Target, the bacterial mRNA interferase toxin YafQ: MRTIEYSTRFKKDYKRESKGQYRKTLDADLEAVLSLLLSDTPLPTKYKDHILIGNWGNYRECHIKPDLLLIYQLPDENTLSLARLGSHSELFS

Starting nanobody, numbered sequentially along the chain: EVQLVESGGGLVQPGGSLTLSCAASGSTSGIKMMAWYRQAPGKKRELVAGIFKSGITVYMDSVKGRFTISRDNAKNSVYLQMNSLRAEDTAVYYCAALSWGSSDIATYWGQGTLVTVSS

Every structure and outcome here reflects a computed view of the interface, not an experiment.

## Round 1: F52N/S99I

The starting nanobody is the first template. Its CDR2 residue F52 rests against target E31, L34 and S35, while S99 in CDR3 has no stable partner. The pair is predicted to be damaging, and the binder can no longer be placed reliably. Losing the aromatic ring against the target helix is a plausible cause, though S99I may contribute.

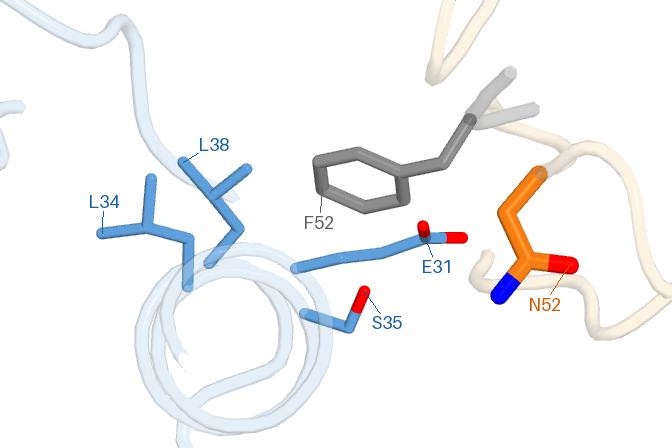
F52N near target E31, L34, S35 and L38, with the old side chain gray, the new one orange and target residues blue. Only one of the repeated predictions is pictured each time, with dashes for its possible hydrogen bonds; only those that persist from model to model count as bonds in the text.

## Round 2: M33Q/T107Y

M33 in CDR1 contacts target L38, and T107 in CDR3 grazes target I4 and Y6. The calculation disfavors this variant. Y107 lies against target T3 and I4 and hydrogen-bonds to the I4 backbone, but Q33 hardly reaches L38, and contacts shift elsewhere. A polar amide beside leucine may cost more than the tyrosine adds.

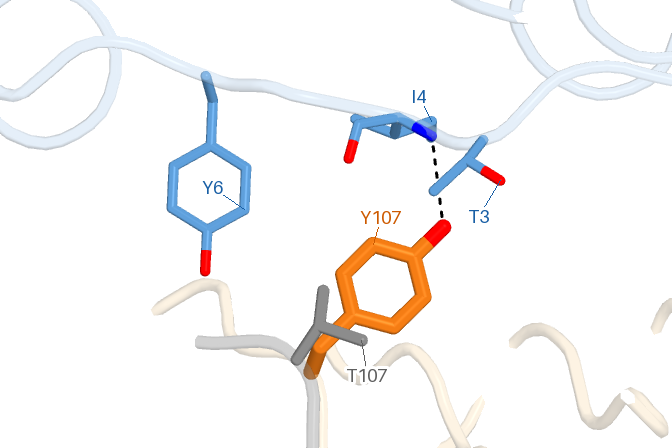
T107Y with target T3, I4 and Y6.

## Round 3: F52P/Y59H

Both mutations are in CDR2, where F52 covers target E31, L34 and S35 and Y59 skims target M1. The variant comes out behind in the prediction, with no dependable binding geometry. Proline removes the ring and constrains the backbone, so this again suggests a need for F52, without isolating it.

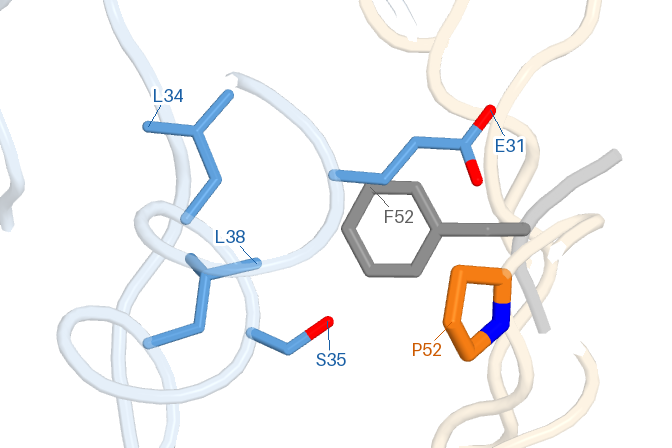
F52P with target E31, L34, S35 and L38.

## Round 4: I56N/I105M

I56 in CDR2 brushes target E31 and S35. I105 in CDR3 sits among target Y6, K11 and Y14, with a backbone hydrogen bond to K11. The mutations are predicted to be tolerated, and the template stays. M105 adds target F10 but loses the K11 bond, while binder W100 gains a backbone bond to Y14. These changes may cancel.

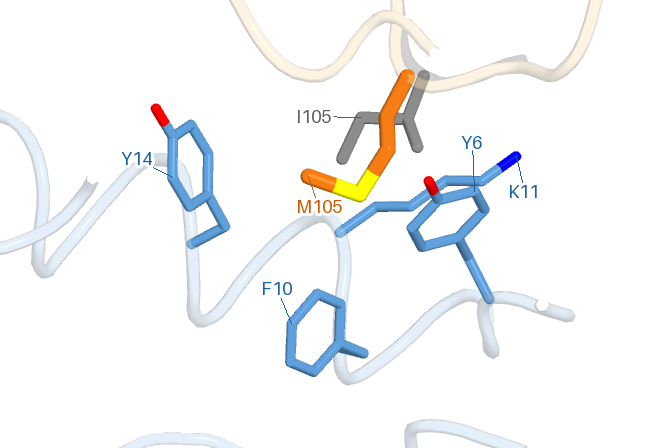
I105M with target Y6, F10, K11 and Y14.

## Round 5: K32L/I105V

K32 in CDR1 forms a salt bridge with target D27, and I105 contacts target Y6, K11 and Y14. This variant is predicted to bind far better and becomes the template. L32 lies along target D27 and E31, while binder K53 takes over the salt bridge. V105 keeps the isoleucine's contacts, and binder W100 gains target F10 and L30. The loops may seat more snugly, but neither mutation can be credited alone.

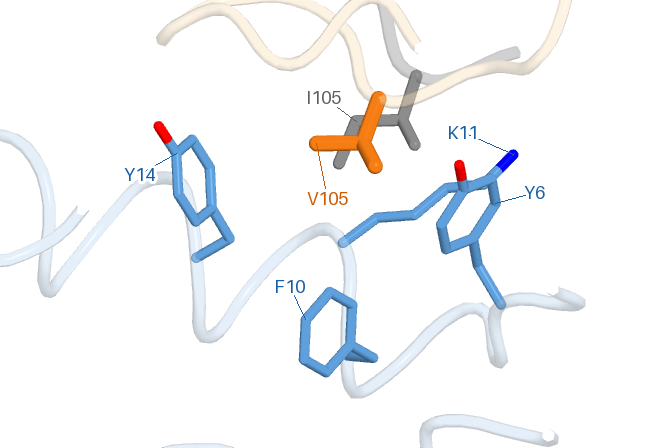
I105V with target Y6, F10, K11 and Y14.

## Round 6: W100M/G101S

In CDR3, W100 hydrogen-bonds to target Y6 and nestles among Y6, F10, Y14, L30, L34 and L82, while G101 just reaches target Y14. The pair is computed to be favorable and is carried forward. M100 keeps the aromatic partners, gives up the leucines and makes a backbone hydrogen bond to Y14. S101 stays peripheral, and binder V105 gains target F10 but loses its K11 bond. Flexible methionine may fit this patch more easily than a rigid indole.

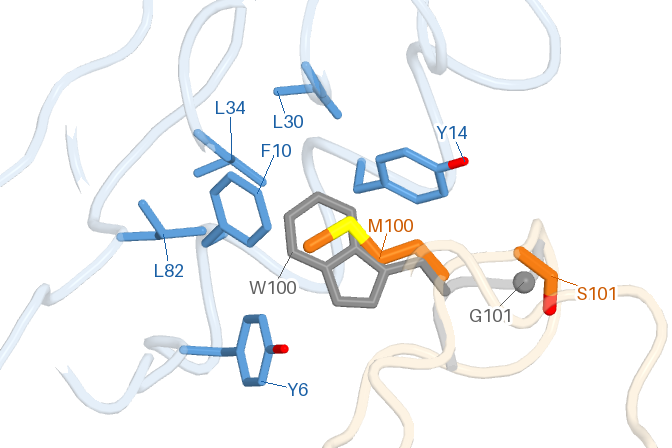
W100M/G101S with target Y6, F10, Y14, L30, L34 and L82.

## Round 7: I56N/L98W

I56 lightly contacts target E31 and S35, and L98 in CDR3 leans on target I4. The calculation strongly disfavors the change. W98 reaches target I4, Y6, L34 and L82, but framework contacts with target R2, N78 and L38 disappear. Since I56N was part of a tolerated pair in round 4, the likelier cause is tryptophan's bulk displacing the framework.

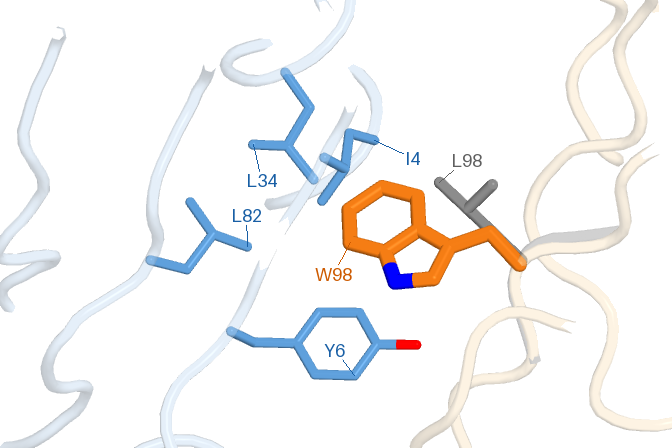
L98W with target I4, Y6, L34 and L82.

## Round 8: I56H/V105Y

I56 lies at the fringe near target E31 and S35, whereas V105 is surrounded by target Y6, F10, K11, Y14 and K15. The variant comes out far behind in the prediction. H56 hydrogen-bonds to S35, but Y105 keeps only glancing contact with Y6 and K11, and binder S54 and M60 lose interactions. Tyrosine is probably too large for the valine's niche.

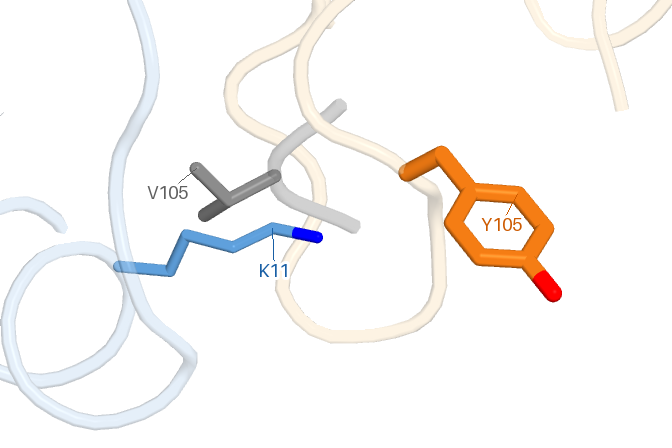
V105Y with target K11, the old binder overlaid on the new pose.

## Round 9: M100W/V105I

Two starting CDR3 residues return, replacing M100 and V105, which share target Y6, F10 and Y14. The result is predicted to bind worse. W100 recovers the target leucines and I105 its backbone bond to target K11, but framework Y37 loses its hydrogen bond to the target R2 backbone. Together, the larger side chains may crowd the patch.

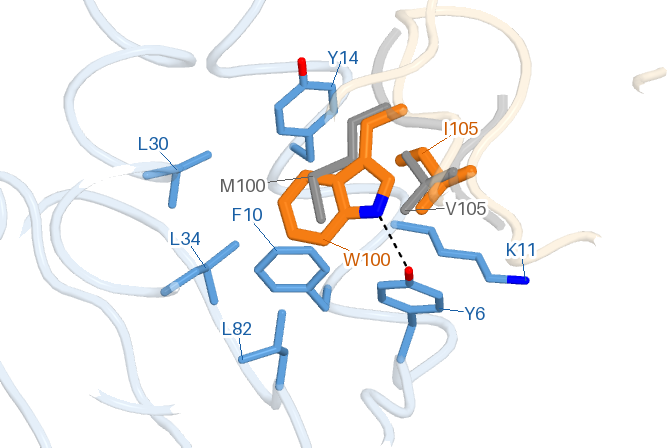
M100W/V105I with target Y6, F10, K11, Y14, L30, L34 and L82.

## Round 10: S54E/I56M

In CDR2, S54 hydrogen-bonds to target E31 through both backbone and side chain, and I56 skims target E31 and S35. The pair is computed to be unfavorable. M56 reaches target A32, while E54 keeps only the backbone bond and brings its negative charge close to E31. Repulsion between the carboxylates is a likely reason.

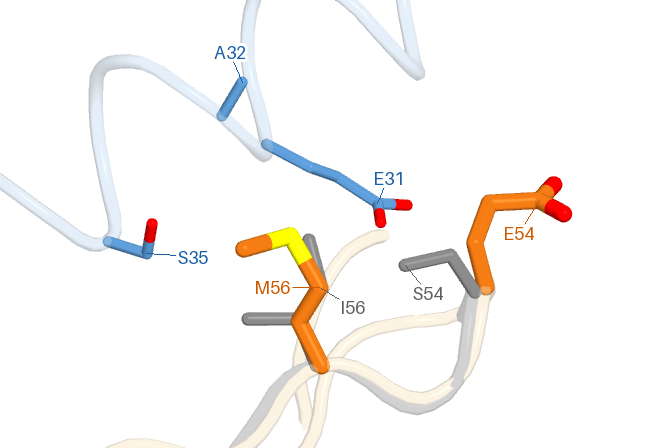
S54E/I56M with target E31, A32 and S35.

## Round 11: S103R/A106S

CDR3 residues S103 and A106 make faint contact with target K15 and Y6, respectively. The prediction is about level with the template, which is retained. Both replacements remain marginal, although binder V105 regains its backbone bond to target K11. These side chains seem to contribute little.

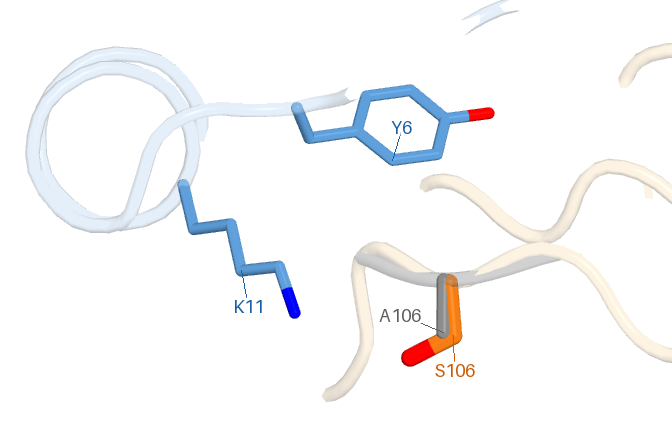
A106S with target Y6 and K11.

## Round 12: K53R/S102A

K53 in CDR2 now only grazes target D27 and E31, and S102 in CDR3 rests on target K19. The change is computed to be neutral and is not kept. R53 forms a salt bridge with D27, while A102 loosens from K19. An exposed salt bridge often yields little because water competes for both charges, which may apply here.

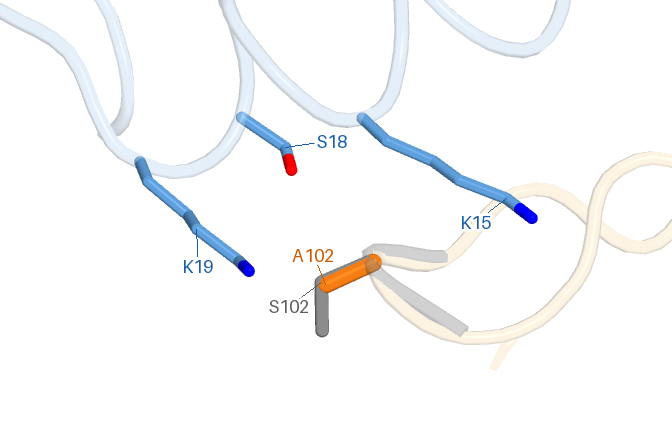
S102A with target K15, S18 and K19.

## Round 13: F52N/V105L/A106W

F52 covers target E31, L34 and S35, V105 fills the niche around target F10 and Y14, and A106 brushes target Y6. The combination is predicted to be severely damaging, and no reliable placement emerges. As in rounds 1 and 3, losing F52 is suspect, and added CDR3 bulk may compound it.

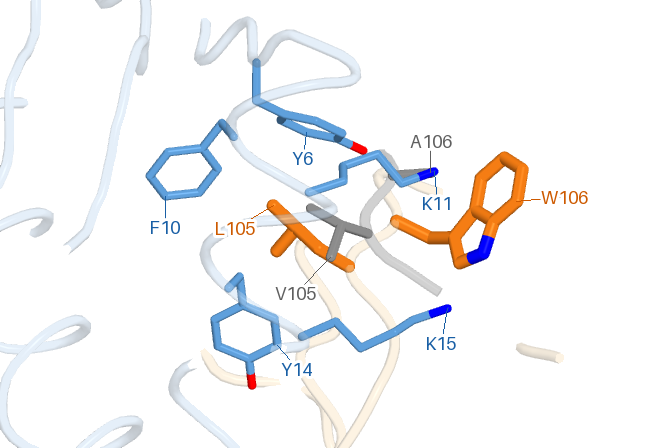
V105L/A106W with target Y6, F10, K11, Y14 and K15.

## Round 14: I56H/L98I/A106G

L98 contacts target I4, while I56 sits loosely by target E31 and S35, and A106 by target Y6. These mutations are predicted to be tolerated, leaving the template unchanged. All three new residues touch the target only lightly, and binder M100 loses Y6. Position 98 apparently accepts a side chain of leucine's size.

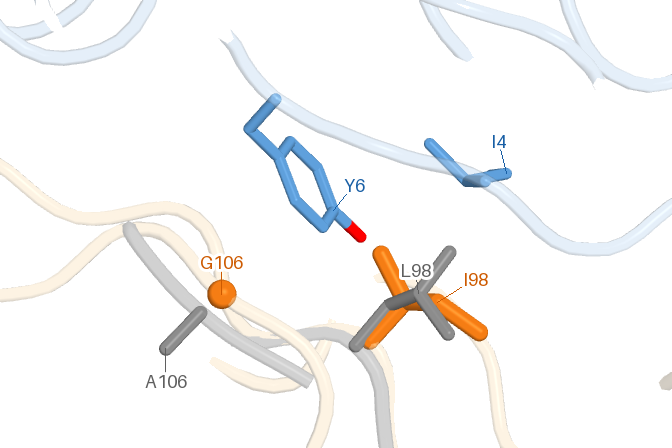
L98I/A106G with target I4 and Y6.

## Round 15: L32W/F52L

L32 lies along target D27 and E31, and F52 against target E31, L34 and S35. The variant is predicted to bind far worse. W32 turns to target I4 and L34, L52 lets go of L34, and the framework loses the same contacts as in round 7. An intruding tryptophan may again shift the binder, though the missing F52 ring could also matter.

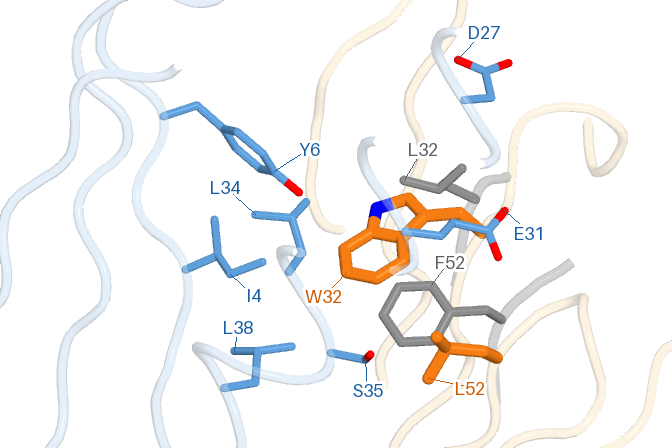
L32W/F52L with target I4, Y6, D27, E31, L34, S35 and L38.

## Round 16: M33L/M34S/S99H

M33 contacts target L38, while M34 in CDR1 and S99 in CDR3 have no lasting target partner. The calculation favors this variant, which becomes the template. L33 only skims target I4 and L38, and S34 and H99 make no persistent contact. Elsewhere, binder I56 settles on target E31, L98 moves from target I4 to Y6, and T107 gains a backbone bond to Y6, while framework contacts with target R2 and N78 lapse. The benefit may come from loop shape, since the mutated residues' own contacts do not explain it.

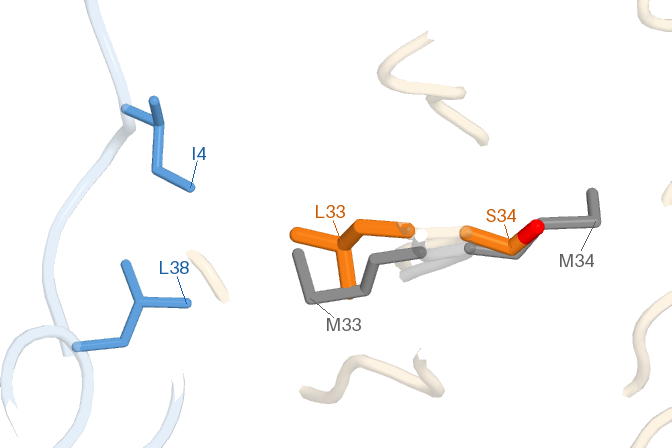
M33L/M34S with target I4 and L38.

## Round 17: L33F/V58F

L33 is loosely beside target I4 and L38, and V58 in CDR2 contacts target M1 and S35. The pair comes out behind in the prediction. F33 presses on I4 and L38, and F58 on M1 and L38, but binder L47 loses L38 and I56 loses target E31. The rings may crowd out existing contacts.

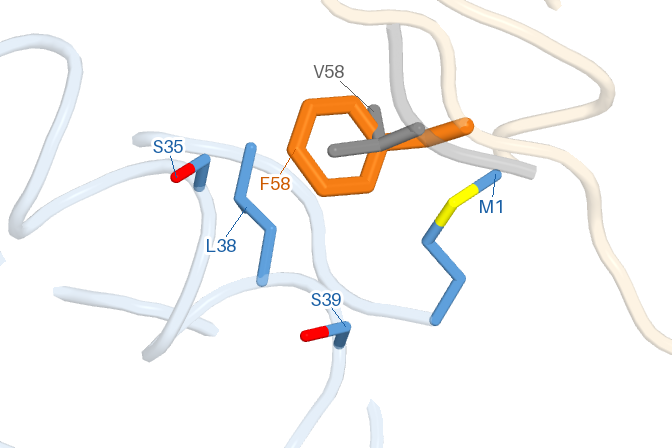
V58F with target M1, S35, L38 and S39.

## The final design and what YafQ wants

The best design comes from round 16 and carries K32L/M33L/M34S/S99H/W100M/G101S/I105V. Its interface is modelled with confidence, and it is predicted to bind far better than the start.

Final sequence: EVQLVESGGGLVQPGGSLTLSCAASGSTSGILLSAWYRQAPGKKRELVAGIFKSGITVYMDSVKGRFTISRDNAKNSVYLQMNSLRAEDTAVYYCAALHMSSSDVATYWGQGTLVTVSS

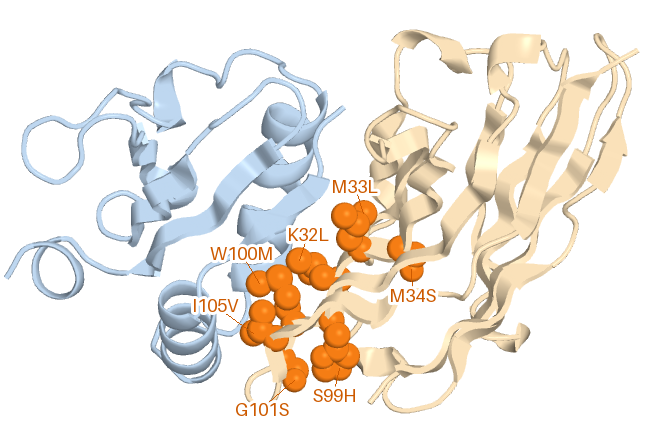
The final complex, with the target pale blue, the binder pale orange and side chains that differ from the start as orange spheres.

Because mutations always came in groups, preferences at single positions are inferences. Along the target helix from D27 to L38, the predictions favor leucine at binder position 32, an aromatic ring at 52 and a small hydrogen-bond donor at 54, facing target E31. Binder Y37, L47, V58 and M60 provide a largely nonpolar surface for the target's N-terminus.

Around target Y6, F10 and Y14, the predictions favor moderately sized hydrophobic residues in CDR3: L98, a flexible M100 and a compact V105, supported by hydrogen bonds from T107 to target Y6. Binder positions 53, 56, 102, 103 and 106 accept some variation.

The predictions argue against replacing F52, placing an acid beside target E31, or putting large rings at 32, 98 or 105, or at 33 and 58 together. Bulky residues often gain local contacts here while the design as a whole falls behind.